Client: What does the starting design look like, and how does it sit? It is a 68-residue minibinder against a cyanobacterial response regulator with a CheY-like receiver domain and a winged-helix DNA-binding domain.

Target sequence, possibly a single domain: MEELAVERLILVVENNPAHLRLIQTVLSESTGNHRVIAIADGNEAMLFLRRDGKYENADRPDLVLLDLNLPGKDGREVLAEIKADANLRRIPVVVLTSSTNEDDVVKSYTLQGNCYVIKSHEIEPLVQIVKRIQEFWLGIVTLPTE

Starting design: SDPYEMLIRAAARAFFYMMRGDVEGAERQLRELQRLYEKYKGRHPAVAERIKFLIDEAREFIEEARNQ

Modelled complex:
């Protein structure tokens, strides 16, 4: 019985409604103490992260799952803005991408310390990917902070 | 450099190799994680505790891969 108290917030930035529903379902079935906020637009995600406008009272996410293929602001732009912001760059971001055609880009970003995962269009492999992300990354974020 | 940013970067590299099933990559990251643990254990205990979690995850992955 490790941790009991602190509720963690996961921000999921995903435009595909079927993928978003699946991610939310898998995360909600876990035994972890967390809640999920879903945003489908990159500009909206940045408003949330910066606690700007209607999000001025939003909680800071402990983990971001970020799809690159977003309307408006591209997911790569969202990632770059998170990493450039001193108030946000400590937040772990797991990038979900649907294409291996960008192998050189994925390798380069991974070597720079960004986490990239190729998401499957098939239901069962995507479920397994989300479970692996949950097991690993929530383990890191649920440990006590100083 | 900021210890929490170093932790996140190390976690990302470890996760990358583990998700790919790359045992040799995971072993390299295990050695880097051990070095970071020694670097931070006295000055940044919260970061060090998270690195210890990563070390345990990497060891478990490597051990399971070798037993297959």

Consultant: Every structure and binding outcome here is computed, and none is measured. The binder's first helix lies across a largely nonpolar patch, with its Phe15 among target Cys115, Val117, Arg132, Ile133, Phe136 and Trp137. Binder Asp2 and Glu5 form salt bridges with target Arg90 and Arg89, respectively. The third helix covers target Phe136, Ile140 and the loop beyond.

Client: Each step mutates the incumbent, the best binder so far. What does Arg13→Pro do? The arginine only grazes target Thr110.

Consultant: Predicted binding is stronger, and this becomes the incumbent. Pro13 rests on target Thr110 and Leu111. Binder Leu7 gains target Val141, and Glu57 replaces Phe53 against target Ile140. Proline usually strains a helix, but its compact nonpolar ring may suit this surface better than a long charged chain.

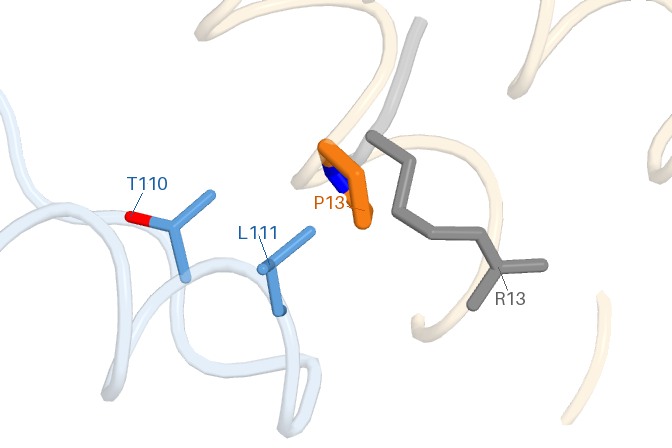
Arg13→Pro beside target Thr110 and Leu111, with the old side chain gray, the new one orange and target residues blue. In every panel, a dashed line is a polar contact in that particular model; only those that persist from model to model count as bonds in the text.

Client: And Ile8→Ala, also in the first helix? The isoleucine lies against target Arg90 and Pro92.

Consultant: Predicted affinity falls sharply, and no reliable pose emerges. Alanine is probably too short to cover the proline ring and the arginine's nonpolar stem. Ile8 stays.

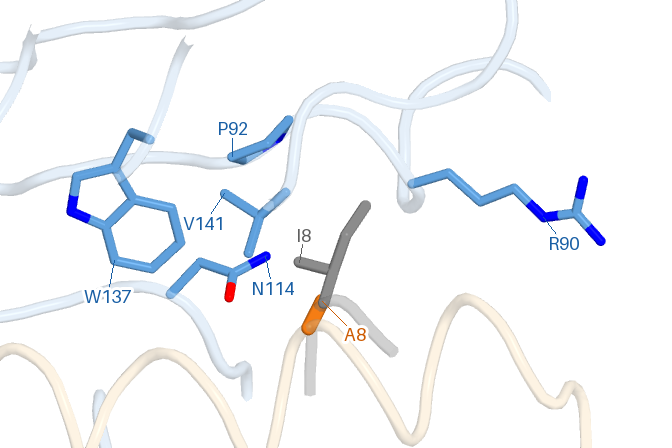
Ile8→Ala with target Arg90, Pro92 and Trp137.

Client: In the third helix, Leu54 touches target Phe136 and Ile140. What about Leu54→Val?

Consultant: The variant badly underperforms in silico and is dropped. Its placement is uncertain, so contacts offer no explanation. In this version of the binder, leucine's extra reach may matter.

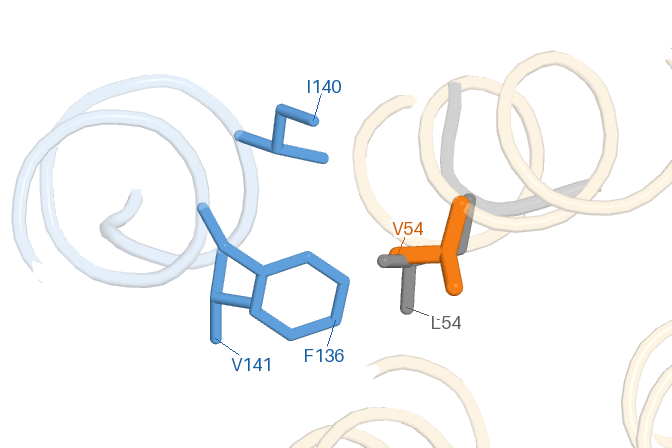
Leu54→Val laid onto the earlier design's pose, with target Phe136, Ile140 and Val141.

Client: Arg20, in the first helix, forms a salt bridge with target Asp103. How does Arg20→Asn fare?

Consultant: It is predicted to impair binding severely, so the arginine remains. Asn20 makes no lasting contact with the target, presumably lacking both the length and the charge to engage that acidic spot.

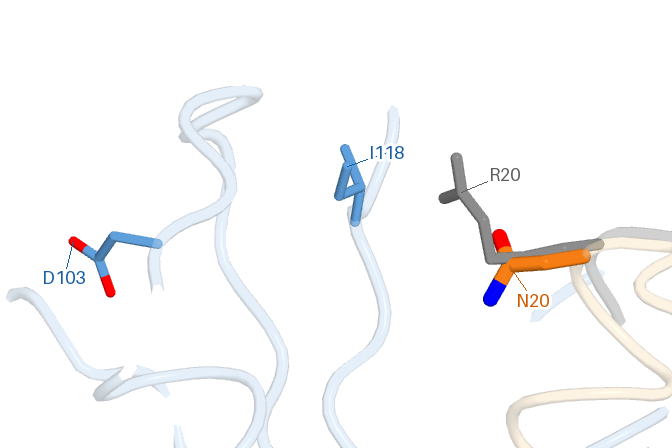
Arg20→Asn near target Asp103 and Ile118.

Client: What happens with Phe16→Val? The ring leans on target Val106, Lys107 and Thr110.

Consultant: The mutation is predicted to be neutral, leaving the incumbent in place. Val16 touches target Tyr109 instead, which suggests that a large ring is dispensable here.

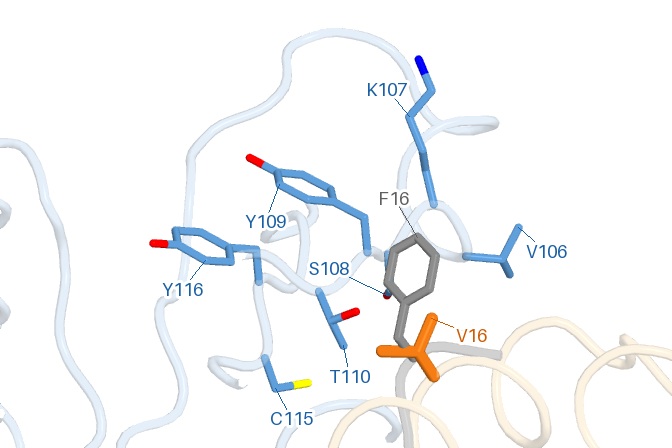
Phe16→Val with target Val106, Lys107, Tyr109 and Thr110.

Client: Next door is Phe15→Trp. The phenylalanine still sits among target Cys115, Val117, Arg132, Ile133, Phe136 and Trp137.

Consultant: Predicted binding is far weaker, without a dependable pose, and we keep Phe15. Tryptophan is aromatic too, but its double ring may be too bulky for the pocket.

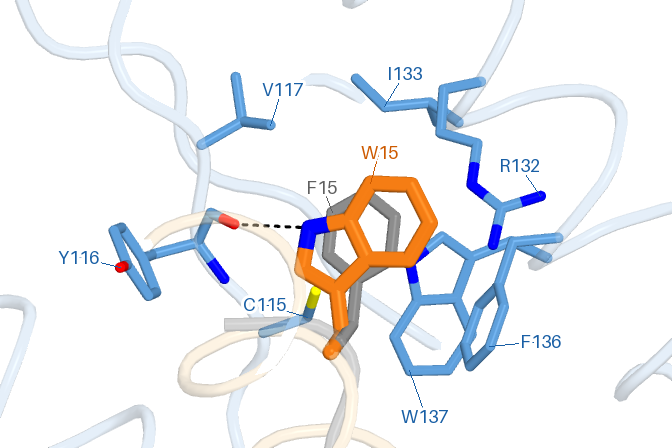
Phe15→Trp amid target Cys115, Val117, Ile133, Phe136 and Trp137.

Client: What of Arg50→Val in the third helix? The arginine hydrogen-bonds to the backbone of target Ile140 and lies along Val141, Leu143 and Pro144.

Consultant: Predicted affinity drops steeply, and the binder has no clear placement. Valine's side chain cannot donate a hydrogen bond and probably cannot reach along that loop. Arg50 is retained.

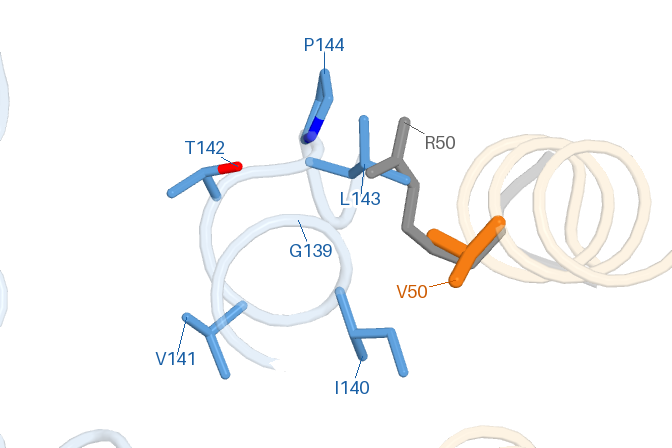
Arg50→Val with target Ile140, Val141, Leu143 and Pro144.

Client: This step combines Ala12→Gly and Phe16→Thr. Ala12 touches target Gly113, Cys115 and Trp137, while Phe16 touches Val106, Lys107 and Thr110.

Consultant: Together they outperform the incumbent in silico, and both carry forward. Gly12 just brushes its old partners and target Asn114. Thr16 keeps target Thr110 and hydrogen-bonds to the Tyr116 backbone. Binder Ala11, Pro13 and Tyr17 gain target Val141, Gly113 and Thr110, respectively. Smaller residues may let the helix settle closer, but neither mutation can be credited alone.

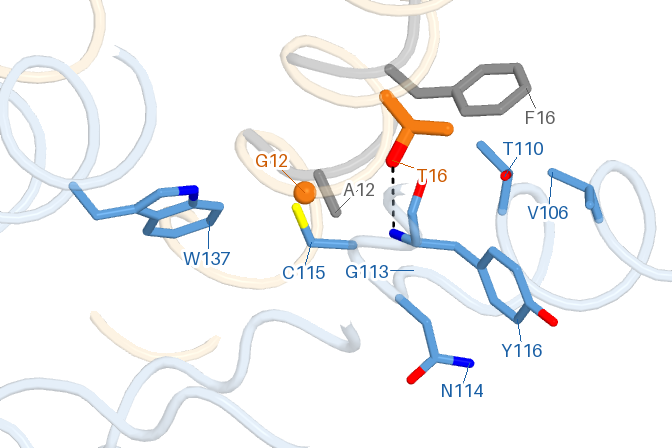
Ala12→Gly and Phe16→Thr with target Thr110, Gly113, Cys115, Tyr116 and Trp137.

Client: How about Ala11→Leu? That alanine faces target Phe136, Trp137 and Val141.

Consultant: It is predicted to be highly deleterious, with no trustworthy pose, so Ala11 stays. The helix probably runs too close to those rings to admit a leucine.

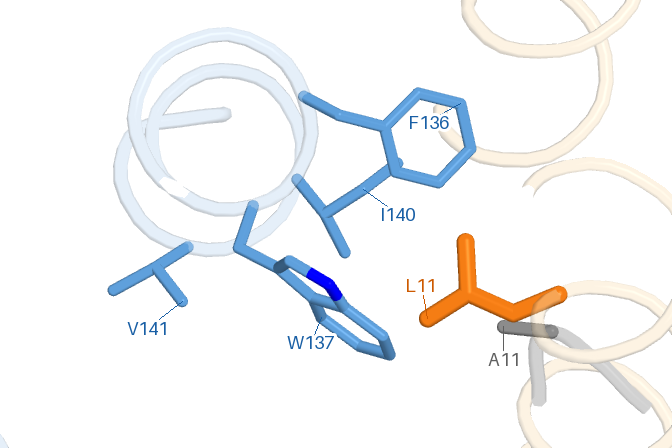
Ala11→Leu facing target Phe136, Trp137 and Val141.

Client: Glu5 lies against target Arg89 and forms a salt bridge with it. What does Glu5→Trp give?

Consultant: Much weaker predicted binding, so the incumbent stands. Trp5 still touches the arginine, but the salt bridge is gone, and binder Ile8 loses target Arg90. Bulk appears to be a poor substitute for opposite charge here.

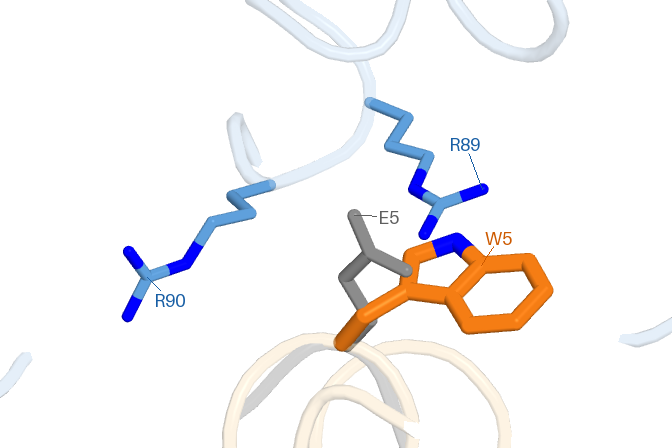
Glu5→Trp beside target Arg89 and Arg90.

Client: And Phe15→Glu? The ring now contacts target Cys115, Val117, Arg132, Ile133 and Phe136.

Consultant: Predicted affinity plunges, and the mutation is discarded. Glu15 forms a salt bridge with target Arg132 and keeps Cys115 and Phe136, but loses Val117 and Ile133. Binder Met19 picks up target Val117, while Glu57 leaves Ile140. The new bridge probably cannot repay putting a charge in a greasy pocket.

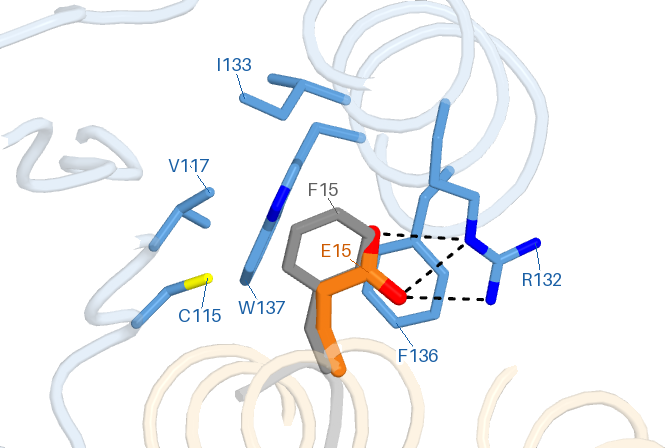
Phe15→Glu among target Cys115, Val117, Arg132, Ile133 and Phe136.

Client: What about Phe15→Leu with Arg50→Met? Phe15 fills that same pocket, and Arg50 now hydrogen-bonds to the backbone of target Ile140 and Thr142.

Consultant: The pair underperforms heavily in silico, yields no convincing pose and is set aside. Leucine may underfill the pocket, and methionine cannot supply arginine's hydrogen bonds. Either or both could be responsible.

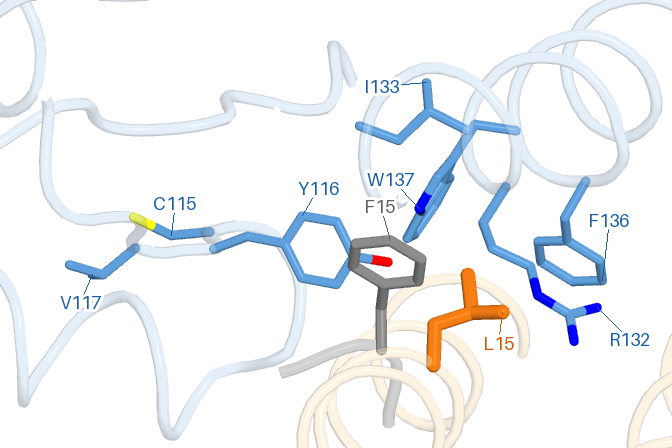
Phe15→Leu among target Cys115, Val117, Ile133, Phe136 and Trp137.

Client: Leu54→Val comes up again, on the current incumbent. The leucine still touches target Phe136 and Ile140.

Consultant: This time it is predicted to improve binding, and it is adopted. Val54 keeps only target Phe136, while binder Arg50 gains target Pro144 and Ala11 loses Val141. The contacts don't readily explain the reversal. Gly12 and Thr16 are the only sequence differences from the earlier attempt, so perhaps they seat the binder in a way that suits a shorter side chain.

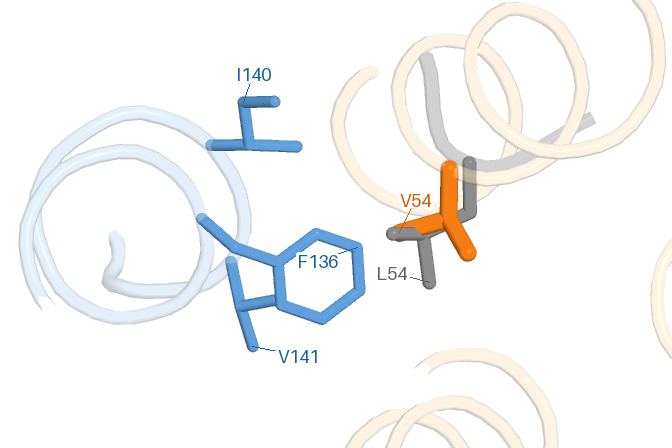
Leu54→Val with target Phe136, Ile140 and Val141.

Client: Leu33, in the second helix, has no persistent target contact. What does Leu33→Val do?

Consultant: Predicted affinity is essentially unchanged, and Leu33 stays. Binder Met19 gains target Val117, but the valine itself is off the interface, which likely accounts for the indifference.

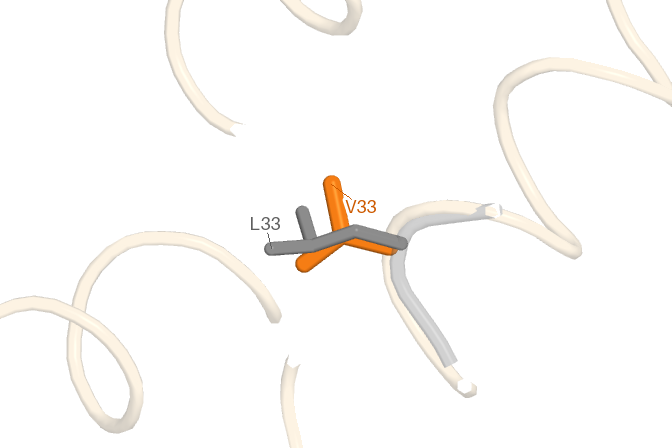
Leu33→Val, with no target residue close enough to draw.

Client: Back in the first helix, Tyr17 rests on target Thr110. How does Tyr17→Arg compare?

Consultant: It is predicted to impair binding greatly, so the tyrosine is kept. Arg17 merely skims target Leu111, and binder Met18 loses target Phe136. The flat ring may steady this edge in a way a flexible charged chain cannot.

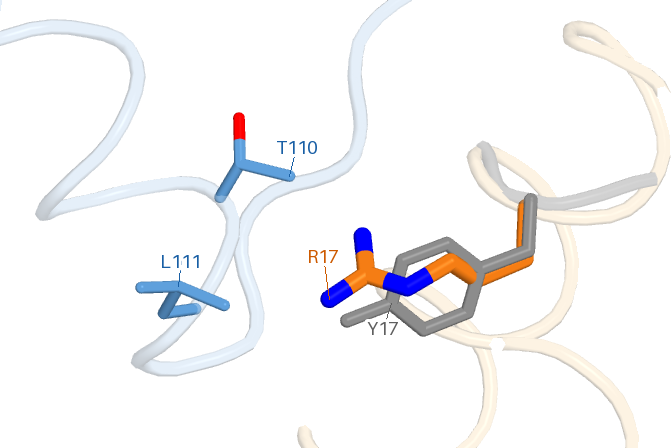
Tyr17→Arg near target Thr110 and Leu111.

Client: Take Glu49→Asp with Lys52→Arg, in the third helix. Neither original residue consistently touches the target.

Consultant: The combination is predicted to be neutral and is not taken up. Both replacements preserve charge and stay clear of the target, so there is probably little for it to sense.

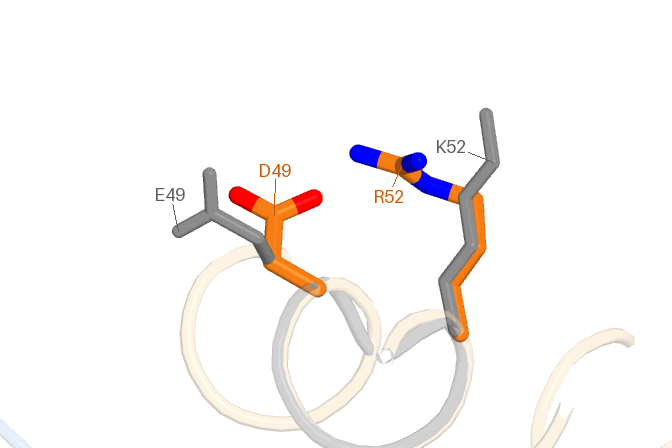
Glu49→Asp and Lys52→Arg, with no target residue near enough to show.

Client: And Glu38→Arg, in the second helix? The glutamate makes no stable target contact.

Consultant: Predicted binding is about the same, and the incumbent holds. Arg38 makes none either, so even a charge reversal seems tolerated away from the interface.

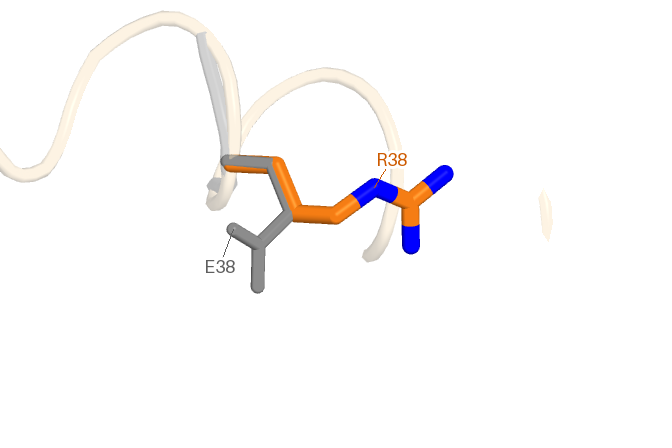
Glu38→Arg, with no target residue within drawing range.

Client: What about Met18→Leu with Arg20→Tyr? Met18 touches target Phe136, while Arg20 forms salt bridges with target Glu102 and Asp103 and lies on Val106.

Consultant: Predicted affinity falls, and neither is kept. Leu18 has no regular target contact. Tyr20 moves onto target Val117 and Ile118, hydrogen-bonding to the latter's backbone. These gains may not offset the lost salt bridges and Phe136 contact, though the mutations' separate effects are unknown.

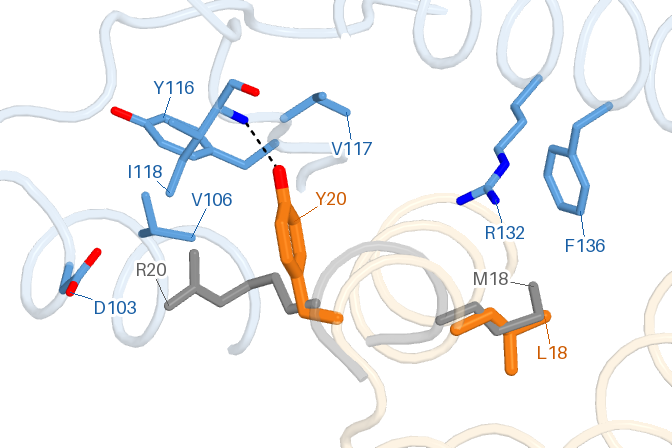
Met18→Leu and Arg20→Tyr with target Asp103, Val106, Val117, Ile118 and Phe136.

Client: Which design is best overall?

Consultant: The one carrying Ala12→Gly, Arg13→Pro, Phe16→Thr and Leu54→Val. Its predicted binding is far stronger than the starting design's, and its interface is modelled with confidence.

Final design: SDPYEMLIRAAGPAFTYMMRGDVEGAERQLRELQRLYEKYKGRHPAVAERIKFVIDEAREFIEEARNQ

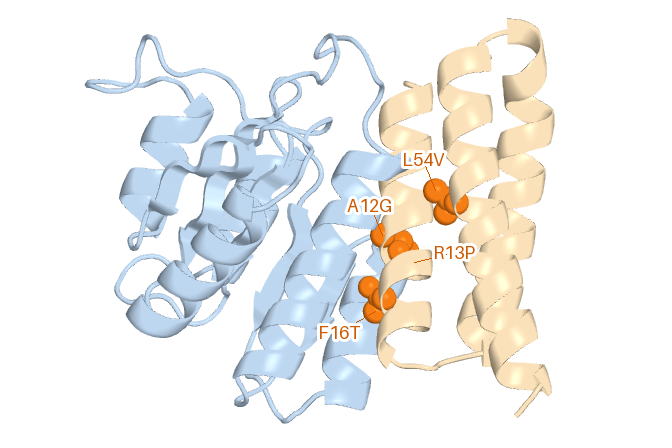
The whole final complex, with the target pale blue, the binder pale orange and side chains that differ from the start as orange spheres.

Client: So what does this target want from a binder?

Consultant: The predictions favor a closely fitted nonpolar center. Binder Phe15 fills the pocket around target Val117, Ile133 and Phe136, with small Ala11 against Phe136 and Trp137, and bulkier Ile8 over Pro92. Further along, they favor compact Pro13, the Gly12 and Thr16 pair with its hydrogen bond to the target Tyr116 backbone, and Tyr17's ring on target Thr110.

At the edges, they favor complementary polar groups: binder Glu5 for target Arg89, Arg20 for the acidic Glu102 and Asp103, and Arg50 for the backbone around Ile140. Binder position 54 takes a nonpolar residue against target Phe136, with valine preferred only once Gly12 and Thr16 are present.

The changes tried away from the interface make little predicted difference. The predictions argue against enlarging Ala11, shrinking Ile8, adding bulk or charge at Phe15, swapping Tyr17's ring for arginine, or giving up the edge salt bridges and backbone hydrogen bonds.